The target is a PqqD family protein from Tistrella, and the sequence shown may be a single domain of it: MTQPAPASSVLSPETLVRIRPGILTAEMDGETVLLDAESGAYSALGSTGSRIAALIAEPVSLGDLCRQLTGIYAVDSETCLADVTPFLEGLIGDGLVDVAG

The starting binder is a nanobody, numbered sequentially along its chain: QVQLVESGGGLVQAGGSLRLACIASGRTSGAFTIAWFRQAPGKEREFVAAIKLSNGKTYYGESVKGRFTISRDNAKNTVYLQMNRLKPEDTAVYFCAAANLELASDVDESEYNFWGQGTQVTVSS

Predicted structure:
């Protein structure tokens, strides 16, 4: 049983996201680790997450991000948005990604 | 951020059944996919099955389709692999793995960056 949460999402297709300035990035064997040395927060990313991290090194909207991803992966835009949104929300919650909009 | 522990492996006769469990701790909410891979001695790891936690959708390797069932118990933070009609060819170390995002194929182990230690399954004839 789940209690309804407020229906708002921080992220929309127009929302700009980027890796927060000052986050350390290390790439090794197709994996990426993002680390906030101040807080100790980190995330280890597989190959798709690593590509997203590279694409959001500069601010990009979720819509534009998914447009780029659907050009790389066999996934439609609706599915891409549905999968990428909770991934980015997790990184935002860890302080590794910023919302610029 | 997530730790995975497998259990339930063992020795079983051909035609028998086993149920593996993957117990996840730490952060598992969001877009996580939990999968089972297996590796026989001298062979590369092979995709077995996956379940996407956001929507419950399941995927199976061709060699196990119809015999194995992956499922989850949200209350226990556990993913199960029910293995029926086991064959000697199913003998392997079975690994639980997790991916925090995958957009391509669920069979690609490069998407899985969290791995358990593995549990041995031996199917005797």
């Amino acid at each position: 049983m789940t209690q309804p949460a407020p229906a708002s999402s921080v992220l929309s297709p127009e929302t700009l996201v980027r890796i927060r300035p000052g986050i350390l990035t290390a790439e090794m064997d197709g994996e990426t680790v993002l680390l906030d040395a101040e807080s100790g927060a980190y995330s280890a990313l597989g190959s798709t997450g690593s590509r997203i991290a590279a694409l959001i090194a500069e601010p990009v909207s979720l819509g534009d991000l998914c447009r780029q991803l659907t050009g790389i992966y066999a996934v439609d835009s609706e599915t891409c948005l549905a999968d990428v949104t909770p991934f980015l929300e997790g990184l935002i919650g860890d302080g590794l990604v910023d919302v610029a909009g | 951020q997530v730790q995975l522990v497998e259990s339930g492996g063992g020795l079983v006769q051909a035609g028998g059944s086993l149920r593996l469990a993957c117990i996840a701790s730490g952060r598992t909410s969001g877009a996580f996919t939990i999968a089972w891979f297996r590796q026989a001695p001298g062979k590369e790891r092979e995709f077995v099955a996956a379940i996407k936690l956001s929507n419950g959708k399941t995927y199976y390797g061709e060699s196990v389709k119809g015999r194995f069932t992956i499922s989850r118990d949200n209350a226990k933070n556990t993913v199960y692999l029910q293995m029926n009609r086991l064959k000697p060819e199913d003998t392997a170390v079975y690994f639980c793995a997790a991916a925090n995002l995958e957009l391509a194929s669920d069979v690609d182990e490069s998407e899985y960056n969290f791995w358990g230690q593995g549990t041995q399954v031996t199917v005797s004839s």

Every structure and outcome here is a computer prediction of how the two proteins meet, and none was measured in a lab.

The first trial is N113D, in the binder's CDR3. N113 lies against the target's E31, L45 and G46 and hydrogen bonds to the backbone of its A44. Predicted binding is reduced, and the starting sequence remains the working design. The variant cannot be placed reliably on the target, so any explanation is tentative. Aspartate keeps the shape of asparagine, but it loses a hydrogen bond donor and would bring a negative charge close to target E31.

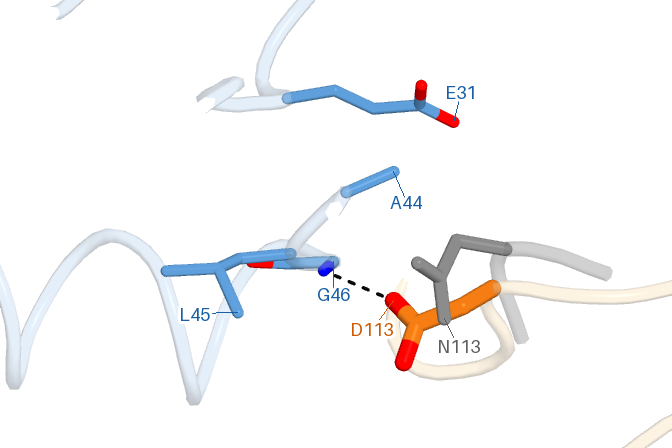
Binder mutation N113D near target E31, A44, L45 and G46, with the old side chain in gray, the new one in orange and target residues in blue. The close-ups each come from a single predicted structure, whose polar contacts are dashed; only those that persist from model to model count as bonds in the text.

A99V enlarges a CDR3 alanine that has no consistent contact with the target. Predicted binding is improved, and V99 enters the working design. The valine only grazes target G46, but other residues adjust: binder S54 gains a hydrogen bond to target D83, binder N100 gains one to the backbone of target G46, and binder E111 lets go of target T48. The benefit may be indirect, with the branched side chain helping to position the loop.

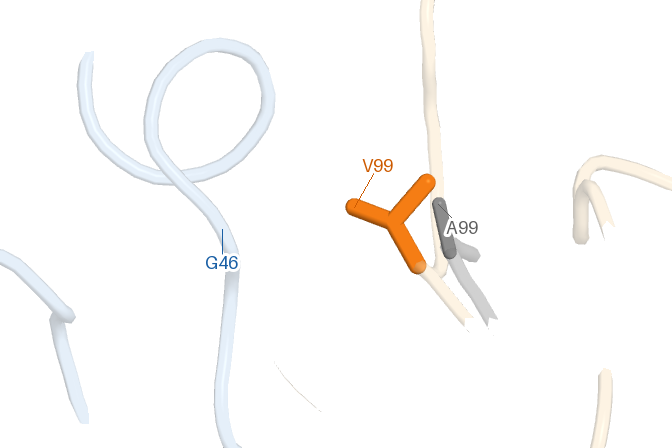
A99V beside target G46.

L101I alters a CDR3 leucine that rests on the target's T48, D83 and F87. This too improves predicted binding and is kept. Isoleucine holds those contacts and adds target I52 and V84. The two side chains have the same volume, so the gain probably comes from shape: branching nearer the backbone seems to fit this largely hydrophobic pocket between helices more closely.

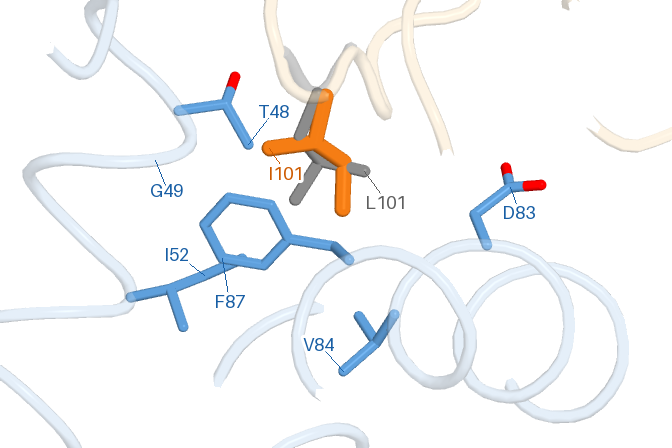
L101I among target T48, G49, I52, D83, V84 and F87.

S105T adds a methyl group to a CDR3 serine that brushes target A74. Predicted binding is essentially unchanged, and the working design keeps serine. Threonine makes no lasting contact, which suggests that the original touch contributes little.

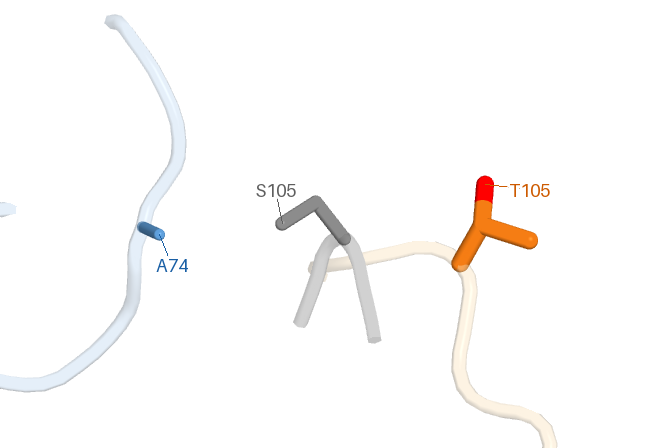
S105T near target A74.

I101W replaces the isoleucine nestled among the target's T48, I52, D83, V84 and F87. Predicted binding is sharply reduced, so isoleucine stays. No dependable binding arrangement emerges for the variant. Tryptophan is hydrophobic, but its rigid double ring is probably too large for a pocket that isoleucine already fills.

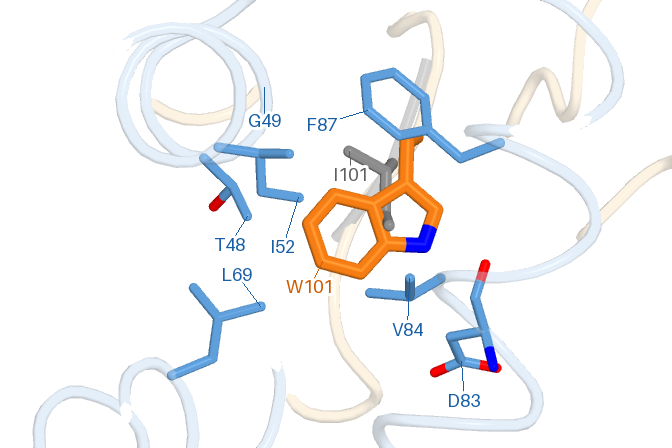
I101W with target T48, G49, I52, L69, D83, V84 and F87.

E111D shortens a CDR3 glutamate that, in the current model, again hydrogen bonds to the side chain and backbone of target T48. The trial leaves predicted binding about the same, and the mutation is not adopted. Aspartate bonds to target S47 instead, while binder N113 picks up a hydrogen bond to target E31. The new polar contacts may roughly offset the old ones.

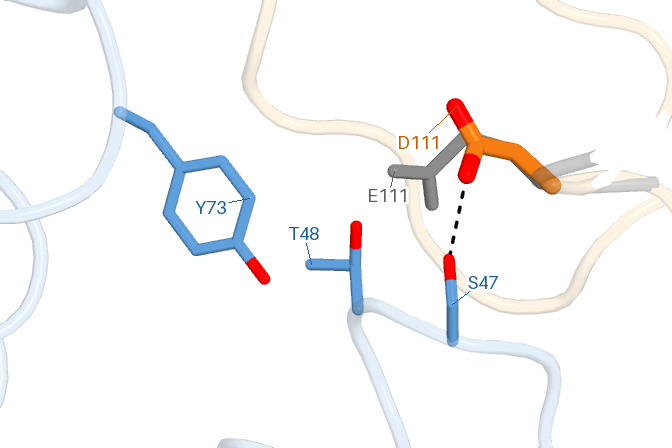
E111D with target S47, T48 and Y73.

K52R+I101L changes two loops at once. In CDR2, binder K52 leans on target D83 and forms a salt bridge with it, while binder I101 occupies the hydrophobic pocket. Predicted binding is greatly reduced, and neither mutation is kept. Arginine makes only glancing contact with target T79 and D83, and the salt bridge is gone. Leucine gives up target I52 and V84, and binder L103 loses target C80. The earlier comparison at position 101 suggests that leucine accounts for some of the loss, but this trial cannot separate the two effects.

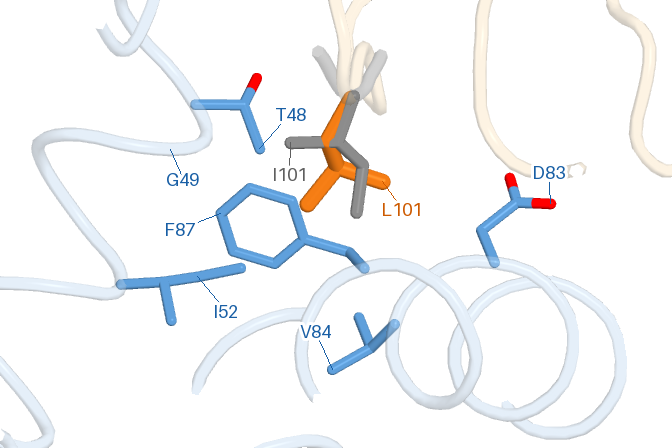
I101L with target T48, G49, I52, D83, V84 and F87.

I101G removes the side chain that reaches the target's T48, I52, D83, V84 and F87. The result is a large reduction in predicted binding, and I101 is retained. Glycine merely skims target T48, G49, I52 and F87, and a new backbone hydrogen bond from binder A104 to target D83 does not compensate. The pocket is presumably left empty and the loop more flexible. Taken together, the variants at 101 point to a need for both the right size and the right shape.

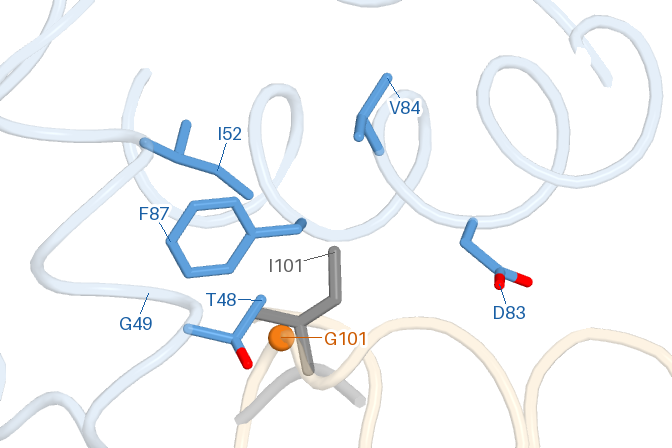
I101G with target T48, G49, I52, D83, V84 and F87.

R27K swaps the CDR1 arginine that forms a salt bridge with target D94. Predicted binding holds steady, and the working design keeps arginine. Lysine forms the same bridge, so either positive side chain appears to serve.

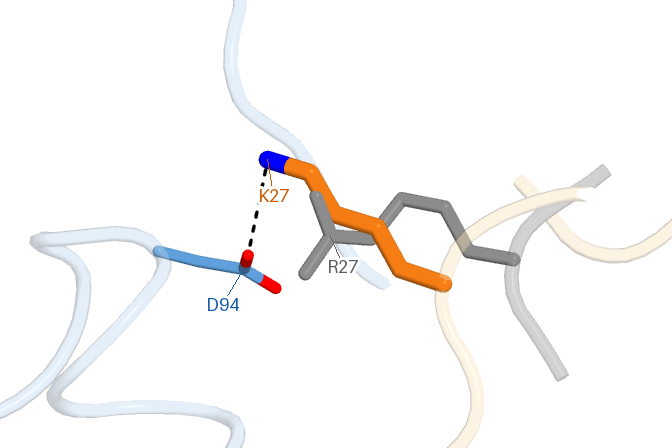
R27K beside target D94.

S54L+L103V pairs a CDR2 mutation with one in CDR3. Binder S54 lightly touches target P86, whereas binder L103 is seated against the target's T48, L69, Y73, C80 and D83. Predicted binding is heavily reduced, and both mutations are dropped. The variant has no trustworthy position on the target. Valine may be too short to span the patch that L103 covers, or leucine at 54 may sit poorly near acidic target D83. Either could be responsible.

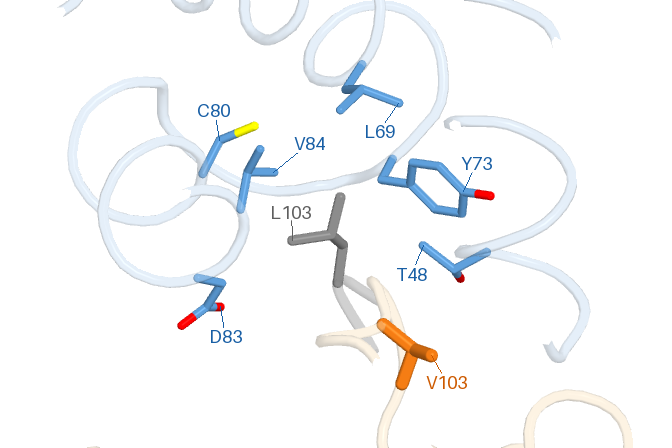
L103V, with the variant laid onto the earlier design's pose, among target T48, L69, Y73, C80, D83 and V84.

S54R changes the same serine, with its faint contact to target P86, on its own. Predicted binding is improved, and R54 joins the working design. Arginine lies along target A82 and D83, hydrogen bonds to the backbone of A82 and forms a salt bridge with D83. Its length and positive charge probably explain the gain, giving that aspartate a second partner alongside binder K52.

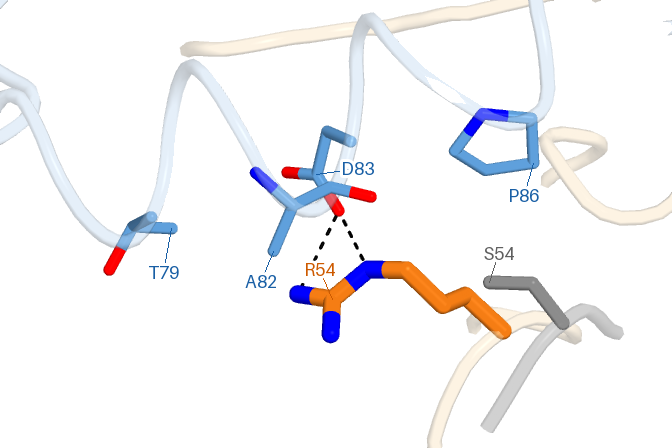
S54R with target T79, A82, D83 and P86.

S29D places an acid in CDR1, where the serine just reaches target P86. The mutation reduces predicted binding and is set aside. Aspartate grazes target P86 and G90, while binder N100 loses its contacts with the target's A44, L45 and G46. A negative charge may be unwelcome near a surface bearing target D83 and D94, though the contacts show no direct repulsion.

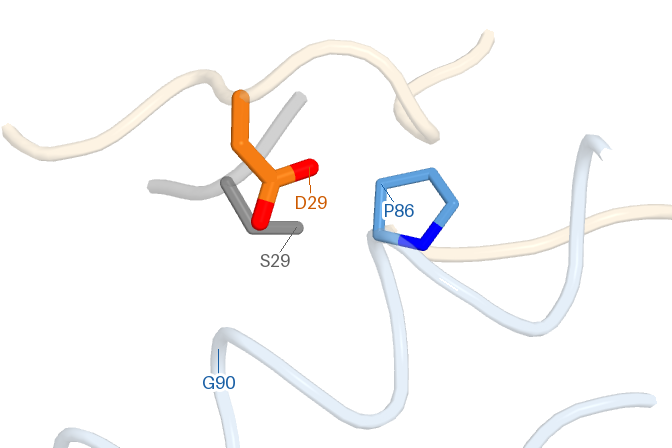
S29D near target P86 and G90.

E111L puts a nonpolar side chain in place of the glutamate, which now hydrogen bonds to target S47. Predicted binding is effectively unchanged, and E111 stays. Leucine only brushes S47, so that hydrogen bond seems to be worth little in this design, perhaps because water can satisfy the same groups.

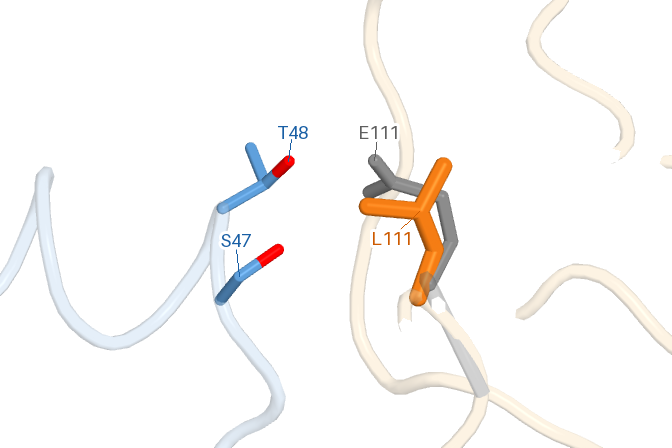
E111L with target S47 and T48.

F114V shrinks a CDR3 phenylalanine that rests against target A44. Predicted binding is reduced, and the working design keeps phenylalanine. Valine makes no stable contact. Binder N113 gains a contact with target L45, but binder N100 loses its hold on target A44, L45 and G46. The ring may both cover A44 and support the neighboring part of the loop.

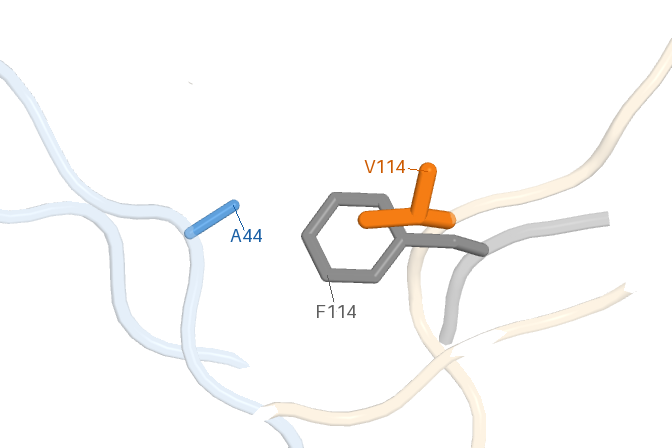
F114V beside target A44.

L103F introduces a ring where the CDR3 leucine meets the target's T48, L69, Y73, C80 and D83. The trial brings a steep reduction in predicted binding, so leucine remains. Phenylalanine adds target V75 and V84 and a backbone hydrogen bond to D83, but it loses L69 and the whole binder shifts. Binder S110 gains hydrogen bonds to target S47. However, binder Q1 leaves target Y42, binder A31 leaves target P86 and F87, and binder E102 comes close to the like charge of target D83. The ring seems to make its extra contacts at the expense of the overall fit.

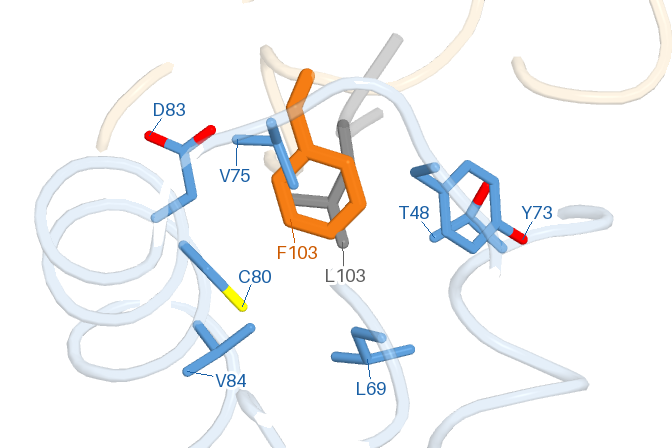
L103F with target T48, L69, Y73, V75, C80, D83 and V84.

N113G+F114L alters two CDR3 neighbors. N113 hydrogen bonds to the backbone of target A44 and sits against target G46, while F114 covers A44. Predicted binding is reduced, and the pair is discarded. Neither new residue keeps a steady contact, and binder N100 loses its bond to the backbone of target G46. Their shares of the loss are unknown, although the earlier single mutations suggest that both positions matter.

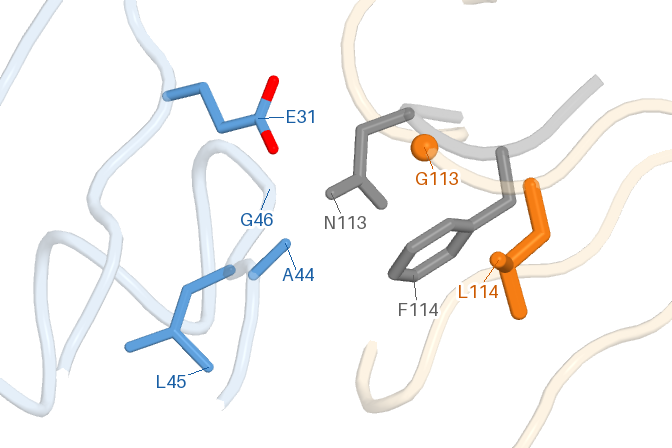
N113G+F114L with target E31, A44, L45 and G46.

A31V enlarges a CDR1 alanine tucked against target P86 and F87. Predicted binding is strongly reduced, and alanine is kept. Valine has no consistent target contact. Binder F32 takes over target P86, and binder S110 and E111 gain bonds to target S47 and T48. Meanwhile binder R54 no longer lies against target A82 and D83, and binder N100 loses its bond to target A44. There is probably too little room for two more methyl groups, so the interface rearranges.

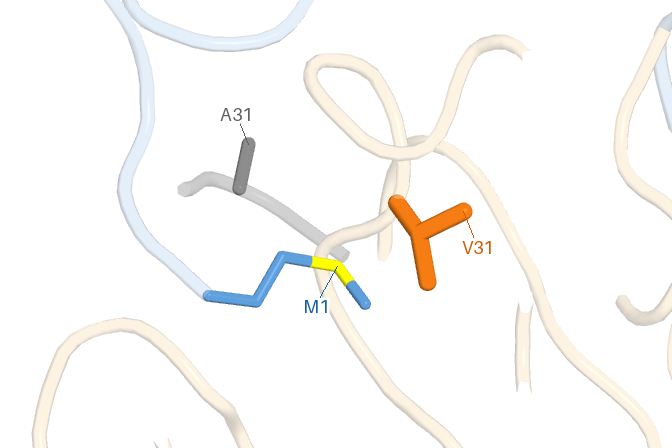
A31V, with the old binder laid onto the new pose and target M1 drawn.

N100L+A104G makes two changes in CDR3. N100 hydrogen bonds to the backbone of target A44 and G46 and touches target L45 and F87, while A104 has a slight contact with target Y73. Predicted binding is improved, and both mutations pass into the working design. Leucine keeps only the contact with F87, glycine has no regular partner, and binder A31 loses F87. These contacts do not explain the gain. Leucine may suit the aromatic ring better, or glycine may let the loop relax, but neither is tested alone. The result also cautions against blaming earlier setbacks solely on lost N100 bonds.

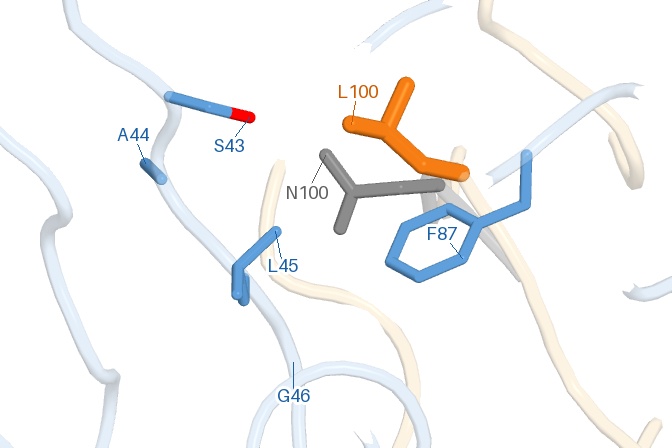
N100L with target S43, A44, L45, G46 and F87.

E111D is tried on this updated design, in which the glutamate hydrogen bonds to the side chain and backbone of target T48. This time predicted binding is reduced, and E111 is retained. Aspartate makes both bonds, yet binder Q1 loses its packing against target S43, and binder R54 its packing against target D83. Reaching T48 with a shorter side chain may pull the binder slightly out of place, whereas the earlier aspartate settled for target S47. A mutation that is neutral in one design need not be neutral in another.

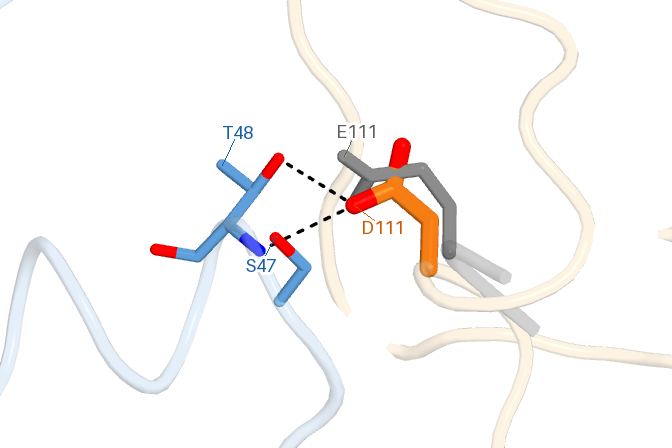
E111D with target S47 and T48.

The best design overall carries S54R+A99V+N100L+L101I+A104G. Its interface is modelled with confidence, and its predicted binding is greatly improved over the start: QVQLVESGGGLVQAGGSLRLACIASGRTSGAFTIAWFRQAPGKEREFVAAIKLRNGKTYYGESVKGRFTISRDNAKNTVYLQMNRLKPEDTAVYFCAAVLIELGSDVDESEYNFWGQGTQVTVSS

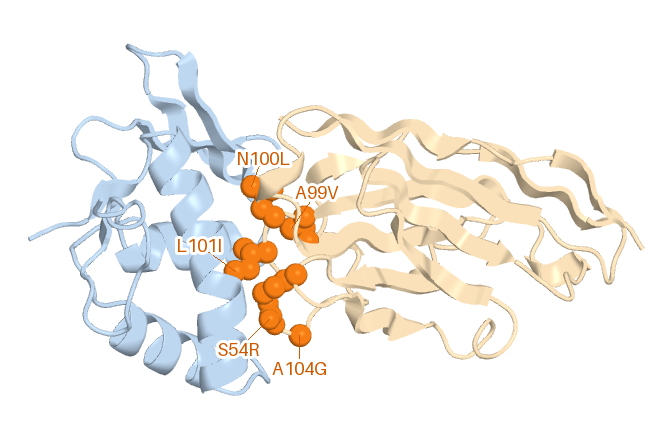
The whole final complex, with the target in pale blue, the binder in pale orange and side chains that differ from the start as orange spheres.

Against this target, the predictions favor a closely fitted hydrophobic core supplied by CDR3. Binder position 101 does best with isoleucine, in the pocket formed by target T48, I52, D83, V84 and F87. Position 103 favors leucine, lying across target T48, L69, Y73, V75, C80 and D83. Valine at 99 helps, probably indirectly, and leucine at 100 with glycine at 104 is supported as a pair.

Around that core, the predictions favor positive side chains facing the target's acids: binder K52 and R54 at target D83, and arginine or lysine at binder position 27 for target D94. Near target A44, they favor asparagine at binder position 113 and phenylalanine at 114. Binder Q1 also contacts target Y42, S43 and A44, but is never varied. Position 111 is more tolerant, although glutamate is preferred to aspartate in the best design.

The changes to avoid, by these predictions, are tryptophan or glycine at binder position 101, phenylalanine at 103, added bulk at 31, smaller side chains at 114, and negative charge at 29 or 113.